# Editing a minibinder against an Achromobacter HPt domain protein

The site on this HPt domain-containing protein from Achromobacter poses a mixed chemical problem. Its helices present leucine, phenylalanine, alanine and methionine among arginines and aspartates, so a binder must cover oily surface while accommodating the charges beside it. Structures and effects on binding are all computed, not measured, and rest on how a structure prediction model judges each interface.

Target: MSQTTLPGDEPLPTRSARHEQRLRMLTDLTSADPCRIRTLANAFTRANDQDLLQLRTLHADQQRTGLSLLAHRIKGAAQMTGDAQLGTLCAELERICSDPTQDAHALDACVWRLESALEEFGDSFRQIAQGA

Starting binder, 91 residues: MELEKIEDEILPEVLKEIKDIFKAFKKRGISKKDIFEFLIRLIEQLVEEQVSDKFKEGGYDDPESEDEIEKLKKKLRKELIFKLFNLIKKD

Folding the sequences together gives this model.
């Protein structure tokens, strides 16, 4: 029962499937060069670690404008890496941050889900960098 | 330490990555605006990674070099962003 489905009845990819997708993407971008794969994977990991830190900081301060801008930035990375789940969470956070009728509870729930997704995203690229 | 030599090794490699990524994402139909925003962030991290690798490789762990290394990172980021802007503009 661990996998949430999207409203269109398509199941969300598994953690293993998302990892495979990220590895395929890096392999395509680098023509399978192990050094280039490691370099890009480390760069994705560094960017993600900064996003996580910023997410946590802005969330603690309940800075809706900052959270919305951060969500927009992360959505760009999600689009580039083909991560539909991450993209959906970022779009939801943007919507909540721009809607004054959405309370702190709705914001907290969305941020916690995004935080969990970013932790998995970063761990995935970190593993790729270590395996390259 | 020859920072100019390190720059000459890093700049072409990162630029090649940027061009390859731009072409791949354009082929996937991603907007130039979204590609630009993503690549700006990626340039920052690629410069950090590549400079760190060269610093480790060459044994440049000398504290007196720290300011010059930060100047190199800034120069590389500025140059690469300029080249990215020109790449987007020409397309």
């Amino acid at each position: 029962m661990s996998q949430t489905t999207l409203p269109g009845d398509e199941p969300l990819p598994t953690r293993s499937a998302r990892h495979e997708q990220r590895l395929r993407m890096l392999t395509d971008l680098t023509s399978a060069d192990p050094c280039r794969i490691r370099t890009l994977a480390n760069a994705f990991t560094r960017a993600n670690d900064q996003d996580l830190l910023q997410l946590r900081t802005l969330h603690a301060d309940q800075q809706r404008t900052g959270l919305s801008l951060l969500a927009h930035r992360i959505k760009g990375a999600a689009q580039m890496t083909g991560d539909a789940q991450l993209g959906t969470l970022c779009a939801e956070l943007e919507r909540i941050c721009s809607d004054p009728t959405q309370d702190a509870h709705a914001l907290d729930a969305c941020v916690w889900r995004l935080e969990s997704a970013l932790e998995e995203f970063g761990d995935s690229f970190r593993q790729i960098a270590q395996g390259a | 330490m020859e920072l100019e030599k390190i720059e000459d090794e890093i700049l072409p490699e990162v630029l090649k990555e940027i061009k390859d990524i731009f072409k791949a994402f354009k082929k996937r139909g991603i907007s130039k605006k979204d590609i630009f925003e993503f690549l700006i962030r990626l340039i920052e991290q690629l410069v950090e990674e590549q400079v760190s690798d060269k610093f480790k490789e060459g044994g440049y762990d000398d504290p007196e070099s720290e300011d010059e290394i930060e100047k190199l990172k800034k120069k590389l980021r500025k140059e690469l962003i300029f080249k990215l802007f020109n790449l987007i503009k020409k397309d």

The binder engages mainly through two helices. On helix 1, Glu17 and Asp20 pair with target Arg36, while Ile21 and Phe25 cover hydrophobic surface. On helix 2, Phe38 rests against target Phe44, Ala77 and Met80, Arg41 pairs with target Asp51, and Glu49 with target Arg46. Each candidate edits the best design so far and is compared with it.

## Ile35→Phe and Phe38→Tyr

Adding Ile35→Phe and Phe38→Tyr should make binding weaker. Both sit on helix 2, where Phe35 leans on target Met80 and Tyr38 extends its reach to target Arg73 and Gly76. These extra contacts do not explain the loss, though burying tyrosine's hydroxyl may be costly. The starting design stays.

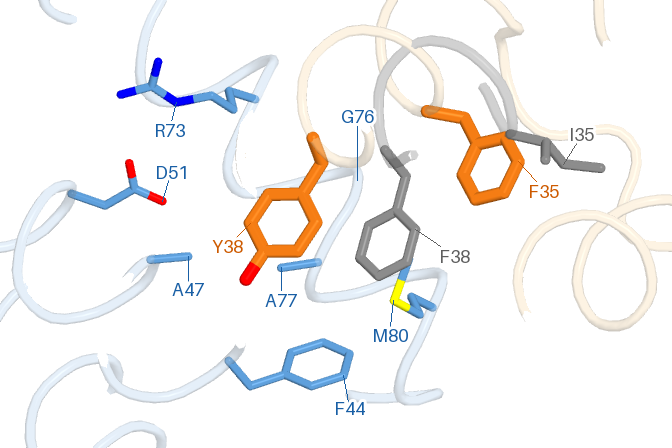
Phe38→Tyr and Ile35→Phe near target Phe44, Ala77 and Met80, with old side chains gray, new ones orange and target residues blue. Each close-up shows one of several predicted models, with close polar atoms joined by dashes; a bond that most other predictions lack is treated as absent in the text.

## Asp20→Ser, Leu46→Pro, Glu48→Asn and Asp53→Gly

The predicted effect of Asp20→Ser, Leu46→Pro, Glu48→Asn and Asp53→Gly is to weaken binding greatly, and the model cannot place the binder reliably. Serine cannot keep the salt bridge to target Arg36, and proline may disrupt helix 2 where leucine met target Ala43. None is kept.

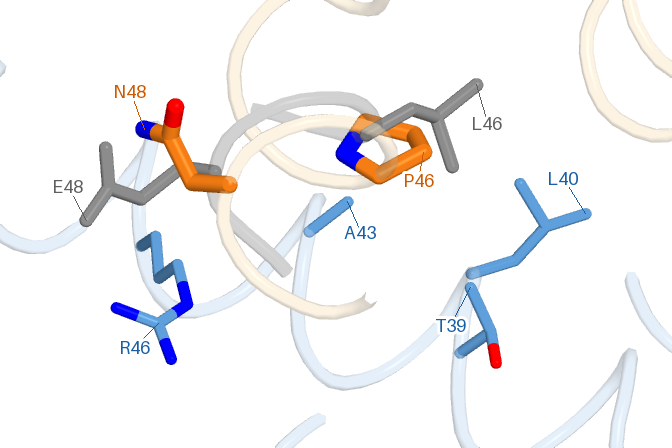
Leu46→Pro and Glu48→Asn, laid onto the earlier design's pose, near target Ala43 and Arg46.

## Asp34→Val and Leu46→Met

Carrying Asp34→Val and Leu46→Met, the binder is expected to bind about as well as before. It shifts position, with Val34 settling against target Gly76 and Met80 while Met46 loses leucine's contact with target Ala43. Gains and losses may cancel, and the starting design stays.

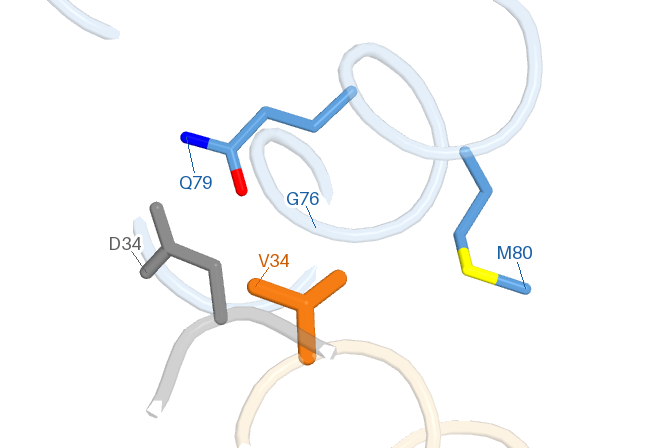
Asp34→Val near target Gly76, Gln79 and Met80.

## Ala24→Lys and Ile30→Lys

Ala24→Lys with Ile30→Lys gives a large predicted gain in affinity. On helix 1, alanine only grazed target Leu29. Lys24 lies along target Asp28 and Leu29 and hydrogen-bonds to their backbone and to target Ser31. Lys30, in the loop, keeps isoleucine's contact with target Met80.

Lysine suits such an edge because its hydrocarbon stem can cover surface while its tip donates hydrogen bonds. Lys24 looks the likelier contributor, but neither edit is tested alone. Both are carried forward.

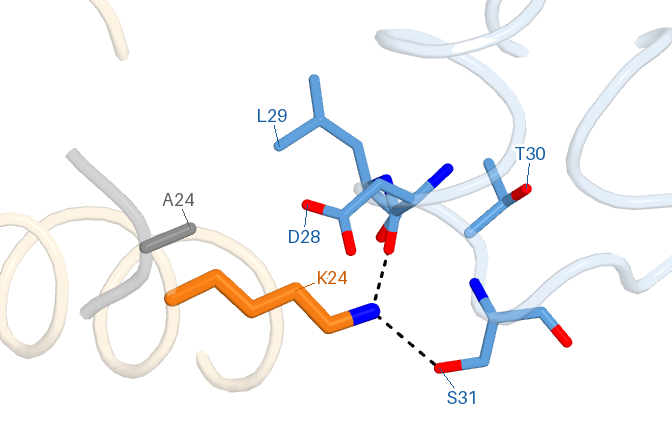
Ala24→Lys near target Asp28, Leu29 and Ser31.

## Asp20→Glu, Lys24→Leu, Ile35→Tyr and Phe38→Leu

Adding Asp20→Glu, Lys24→Leu, Ile35→Tyr and Phe38→Leu should make binding much weaker. No dependable arrangement emerges. Leu24 cannot make lysine's side-chain hydrogen bonds, and Leu38 removes the ring from target Phe44, so two anchors may fail together. The edits are dropped.

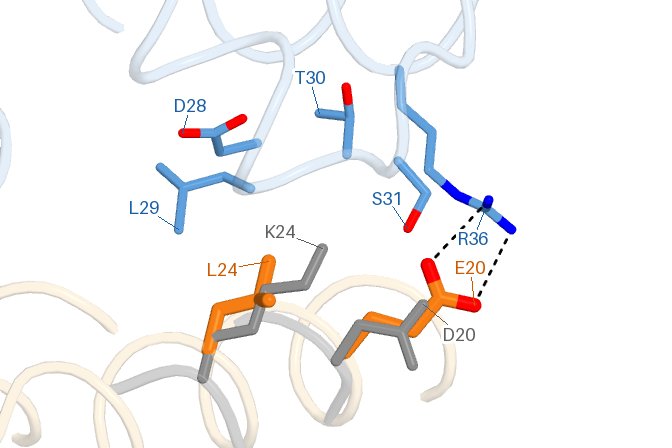
Lys24→Leu and Asp20→Glu near target Asp28, Leu29, Ser31 and Arg36.

## Lys30→Tyr and Glu48→Lys

Lys30→Tyr and Glu48→Lys sharply weaken predicted binding. Tyr30 still covers target Met80 and adds a hydrogen bond to the backbone of target Gln79. On helix 2, however, Lys48 nearly loses the contact glutamate had with target Arg46, plausibly because like charges repel. Neither is kept.

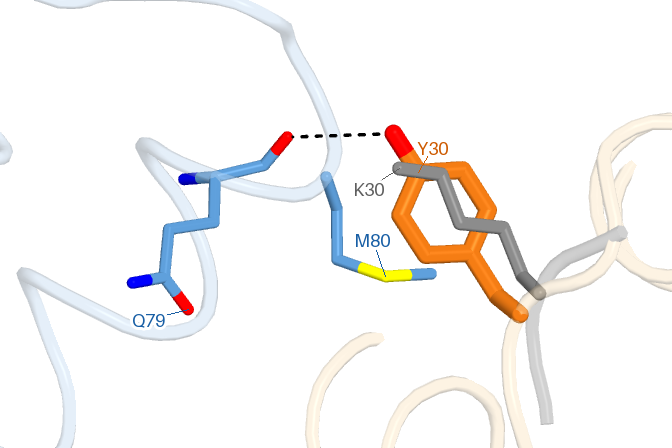
Lys30→Tyr near target Gln79 and Met80.

## Arg28→Gln, Lys30→Gln, Ile35→Leu and Glu49→Asp

With Arg28→Gln, Lys30→Gln, Ile35→Leu and Glu49→Asp, the modelled interaction is far weaker. Gln28 gives up the salt bridge to target Asp28. The shorter Asp49 still pairs with target Arg46 but leaves target Asn42, while Gln30 and Leu35 both touch target Met80. These modest changes hardly explain so large a loss. The set is discarded.

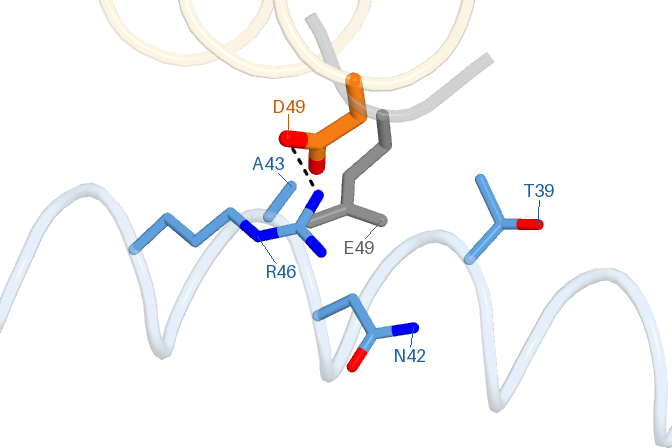
Glu49→Asp near target Asn42 and Arg46.

## Glu17→Asp, Asp20→Leu, Phe38→Met and Gln50→Asn

Glu17→Asp, Asp20→Leu, Phe38→Met and Gln50→Asn bring a large computed loss in affinity, leaving the binder's placement uncertain. Leu20 cannot pair with target Arg36, and flexible methionine may fill the hydrophobic patch less well than a ring. The best design so far stands.

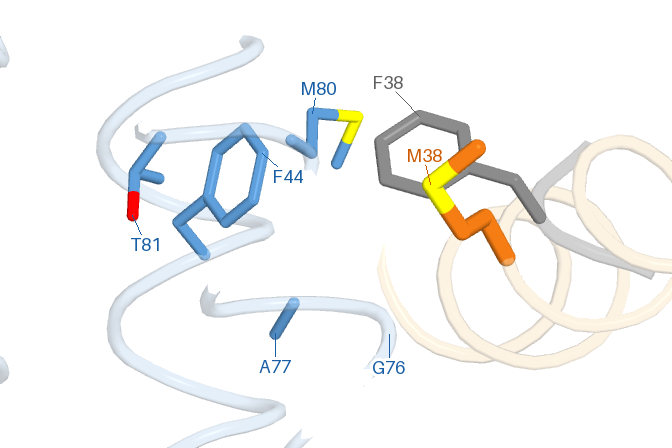
Phe38→Met near target Phe44, Ala77, Met80 and Thr81.

## Gln45→Val and Ser52→Glu

Adding Gln45→Val and Ser52→Glu should make binding tighter. On helix 2, Val45 gives up glutamine's hydrogen bond to target Gln50 but still covers target Ala43, Arg46 and Ala47, a surface whose alanines suit a small hydrophobe.

Glu52 reaches target Arg46, which serine only brushed, and forms a salt bridge. Binder Glu48 now pairs with that arginine too and hydrogen-bonds to target Gln50, while binder Arg28 and Glu49 lose their salt bridges. Either edit could be responsible, and both are carried forward.

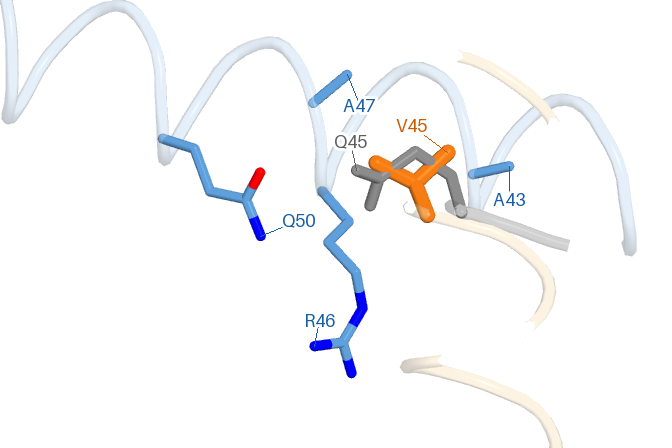
Gln45→Val near target Ala43, Arg46, Ala47 and Gln50.

## Asp20→Glu, Arg28→Lys, Phe38→Gln and Leu42→Tyr

Asp20→Glu, Arg28→Lys, Phe38→Gln and Leu42→Tyr are predicted to weaken binding severely. Polar Gln38 withdraws from the hydrophobic patch, and Glu20 touches target Arg36 without a salt bridge. Tyr42 spreads across target Leu29, Leu40, Phe44 and Met80, and Lys28 pairs with target Asp28, but these gains apparently cannot compensate. None is kept.

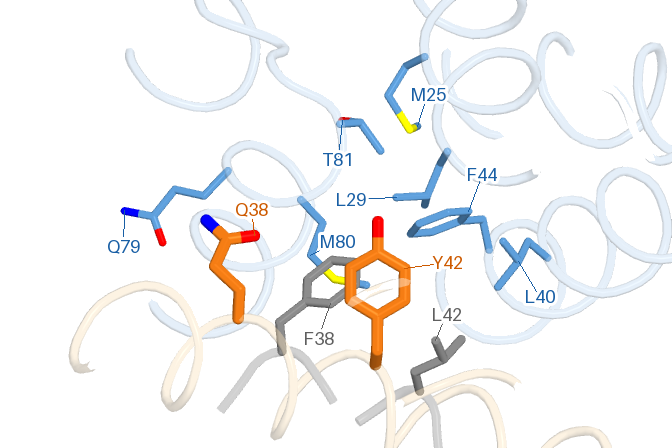
Leu42→Tyr and Phe38→Gln near target Leu29, Leu40, Phe44 and Met80.

## Phe25→Val and Asp34→Asn

Carrying Phe25→Val and Asp34→Asn, the binder forms a much weaker predicted interaction. Phe25 spanned target Leu29 and Met80, whereas valine reaches only the methionine, which Asn34 now scarcely meets. Losing the span across two hydrophobic residues is a plausible cause. Both edits are dropped.

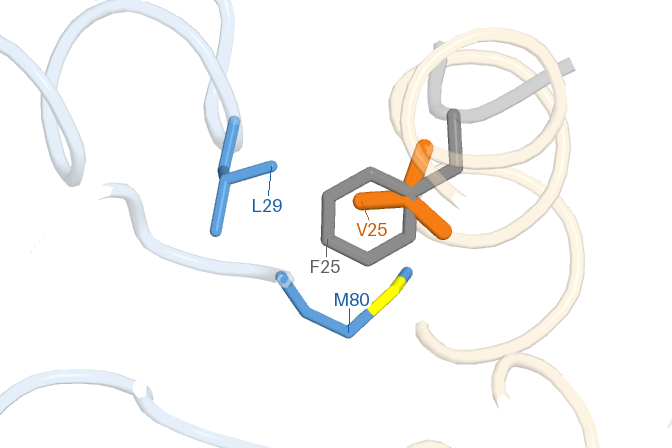
Phe25→Val near target Leu29 and Met80.

## Ile35→Val, Phe38→Leu, Arg41→Asn and Leu46→Gly

Ile35→Val, Phe38→Leu, Arg41→Asn and Leu46→Gly produce a steep loss in modelled affinity. The binder shifts, and Asn41 lacks arginine's salt bridge to target Asp51. Leu38 loses target Ala77 and Thr81, and Gly46 leaves target Leu40 and Ala43. Shrinking four side chains probably spoils the fit of helix 2. The best design so far stays.

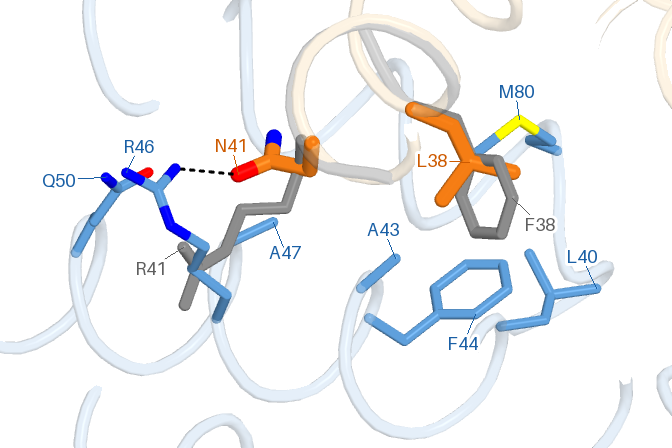
Arg41→Asn and Phe38→Leu, with the old binder laid onto the new pose, near target Phe44, Ala47 and Met80.

## Phe25→Tyr, Ile35→Asn, Phe38→Trp and Glu48→Arg

Adding Phe25→Tyr, Ile35→Asn, Phe38→Trp and Glu48→Arg should make binding far weaker. The model finds no convincing complex, so causes are speculative: tryptophan may crowd the patch around target Phe44, and Arg48 may repel target Arg46. All four are discarded.

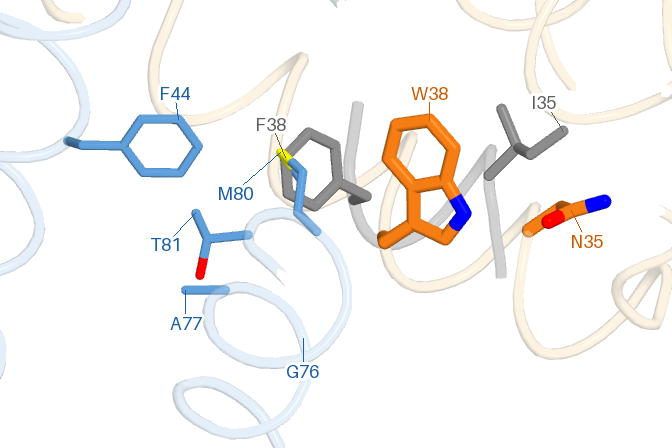
Phe38→Trp and Ile35→Asn near target Phe44, Ala77 and Met80.

## Glu17→Arg and Glu52→Lys

The expected effect of Glu17→Arg and Glu52→Lys is to weaken binding greatly. Each reverses a charge that paired with a target arginine. Arg17 sits against target Arg36, which also loses its salt bridge to binder Asp20, and Lys52 abandons target Arg46. Repulsion is a reasonable explanation, and neither is kept.

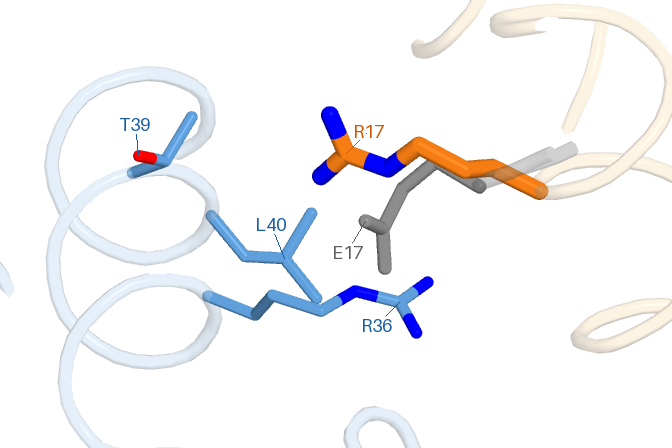
Glu17→Arg near target Arg36 and Leu40.

## Glu4→Lys, Glu17→Leu, Asp34→Gly and Glu49→Asn

With Glu4→Lys, Glu17→Leu, Asp34→Gly and Glu49→Asn, the predicted interaction is stronger than that of the best design so far. Leu17 trades a salt bridge for nonpolar contact with target Arg36 and still meets target Leu40. Asn49 hydrogen-bonds to target Arg46 and the backbone of target Asn42.

Gly34 eases away from target Met80 as binder Ile35 closes on it, and position 4 stays clear of the target. Removing four acids may reduce the cost of stripping water from charges or alter overall electrostatics, but no edit is isolated. All are carried forward.

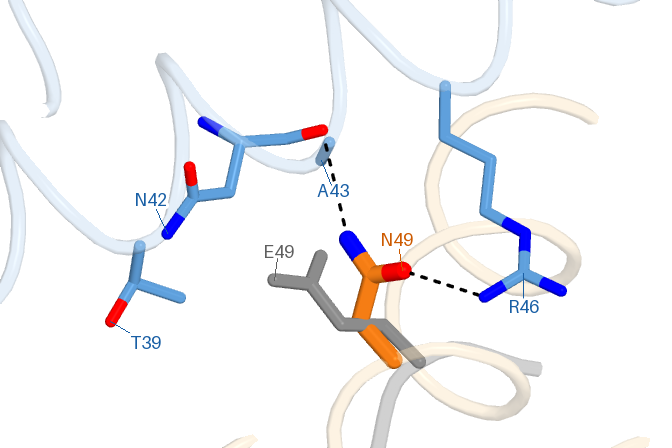
Glu49→Asn near target Asn42, Ala43 and Arg46.

## Ile35→Leu and Asn49→Tyr

Ile35→Leu with Asn49→Tyr gives a predicted loss in affinity. Leu35 keeps the contact with target Met80. Tyr49 lies against target Asn42 and Arg46 and hydrogen-bonds only to the former, so the lost bond to the arginine may matter. Both are dropped.

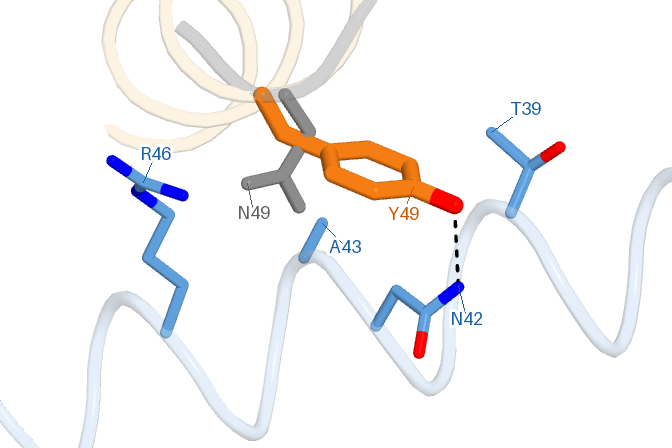
Asn49→Tyr near target Asn42 and Arg46.

## Leu46→Ile and Gln50→His

Adding Leu46→Ile and Gln50→His should leave binding about the same. Ile46 exchanges target Ala43 for target Thr39, which binder position 50 only skims with either side chain. This end of helix 2 seems to tolerate modest changes. The best design so far stands.

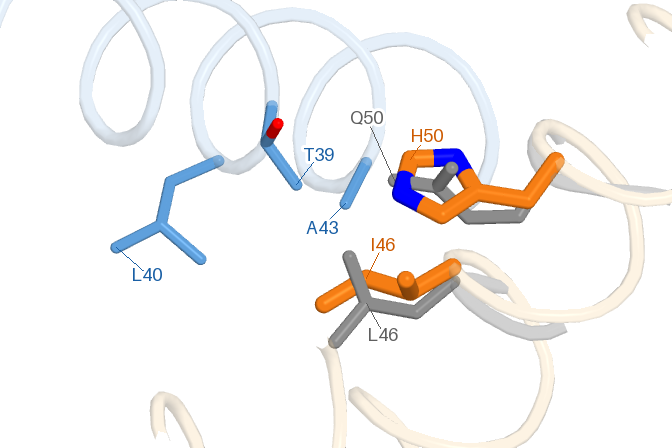
Leu46→Ile and Gln50→His near target Thr39, Leu40 and Ala43.

## Asp20→Asn, Ile21→Val, Phe38→Ala and Val45→Ala

Asp20→Asn, Ile21→Val, Phe38→Ala and Val45→Ala weaken computed binding. Asn20 swaps its salt bridge for a hydrogen bond to the backbone of target Leu29, and Val21 moves from target Leu40 to Leu29. Ala38 retains only target Met80, and Ala45 only target Ala43. Thinner packing probably contributes, though even losing the ring does not cause a collapse here. None is kept.

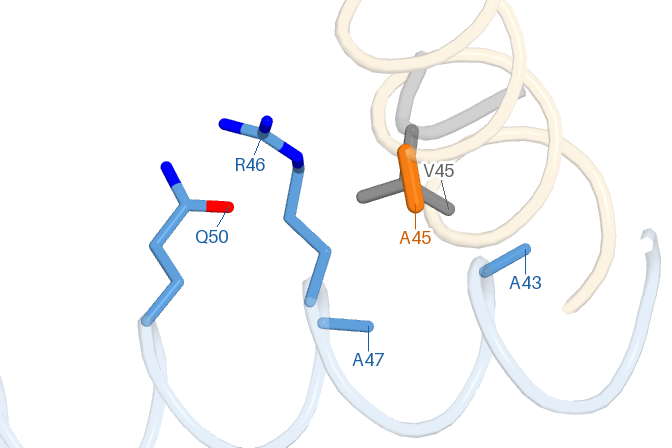
Val45→Ala near target Ala43, Arg46 and Ala47.

## Leu17→Ser and Arg28→Met

Carrying Leu17→Ser and Arg28→Met, the binder roughly matches the best design so far in predicted affinity. Ser17 gives up leucine's packing on target Arg36 and Leu40, and position 28 is marginal either way. Leucine's contacts therefore look dispensable. The edits are not adopted.

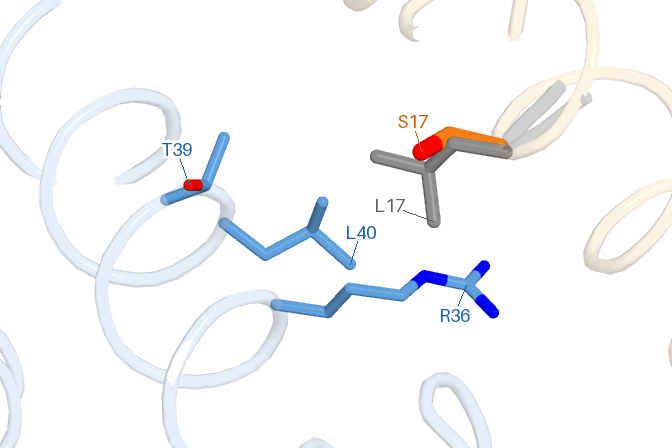
Leu17→Ser near target Arg36 and Leu40.

## What this target wants from a binder

The best design overall carries Glu4→Lys, Glu17→Leu, Ala24→Lys, Ile30→Lys, Asp34→Gly, Gln45→Val, Glu49→Asn and Ser52→Glu. Its interface is modelled with confidence, and it is predicted to bind far better than the start.

Final binder: MELKKIEDEILPEVLKLIKDIFKKFKKRGKSKKGIFEFLIRLIEVLVENQVEDKFKEGGYDDPESEDEIEKLKKKLRKELIFKLFNLIKKD

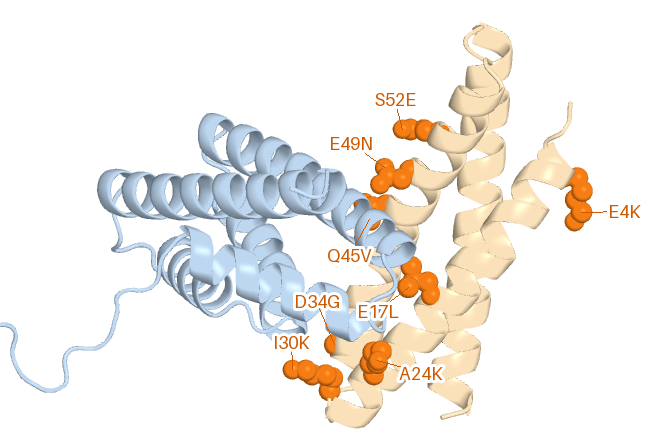
The final complex, with the target pale blue, the binder pale orange and side chains that differ from the start as orange spheres.

The predictions favor a hydrophobic center, with binder Phe38 on target Phe44, Ala77, Met80 and Thr81, and binder Phe25 spanning target Leu29 and Met80. Binder Ile21, Ile35, Leu42 and Val45 fill in around them. Every candidate replacing either phenylalanine fares worse, though always with other edits present.

Around that center, they favor long basic side chains at binder position 24, hydrogen-bonding near target Asp28 and Ser31, and at 41, pairing with target Asp51. Target Arg36 is matched by binder Asp20, and target Arg46 by binder Glu48, Glu52 and a small polar residue at 49. Binder positions 17, 28 and 50 allow some latitude.

The predictions argue against positive charges at binder positions 17, 48 and 52, proline or glycine at 46, and polar, smaller or bulkier replacements for the two phenylalanines.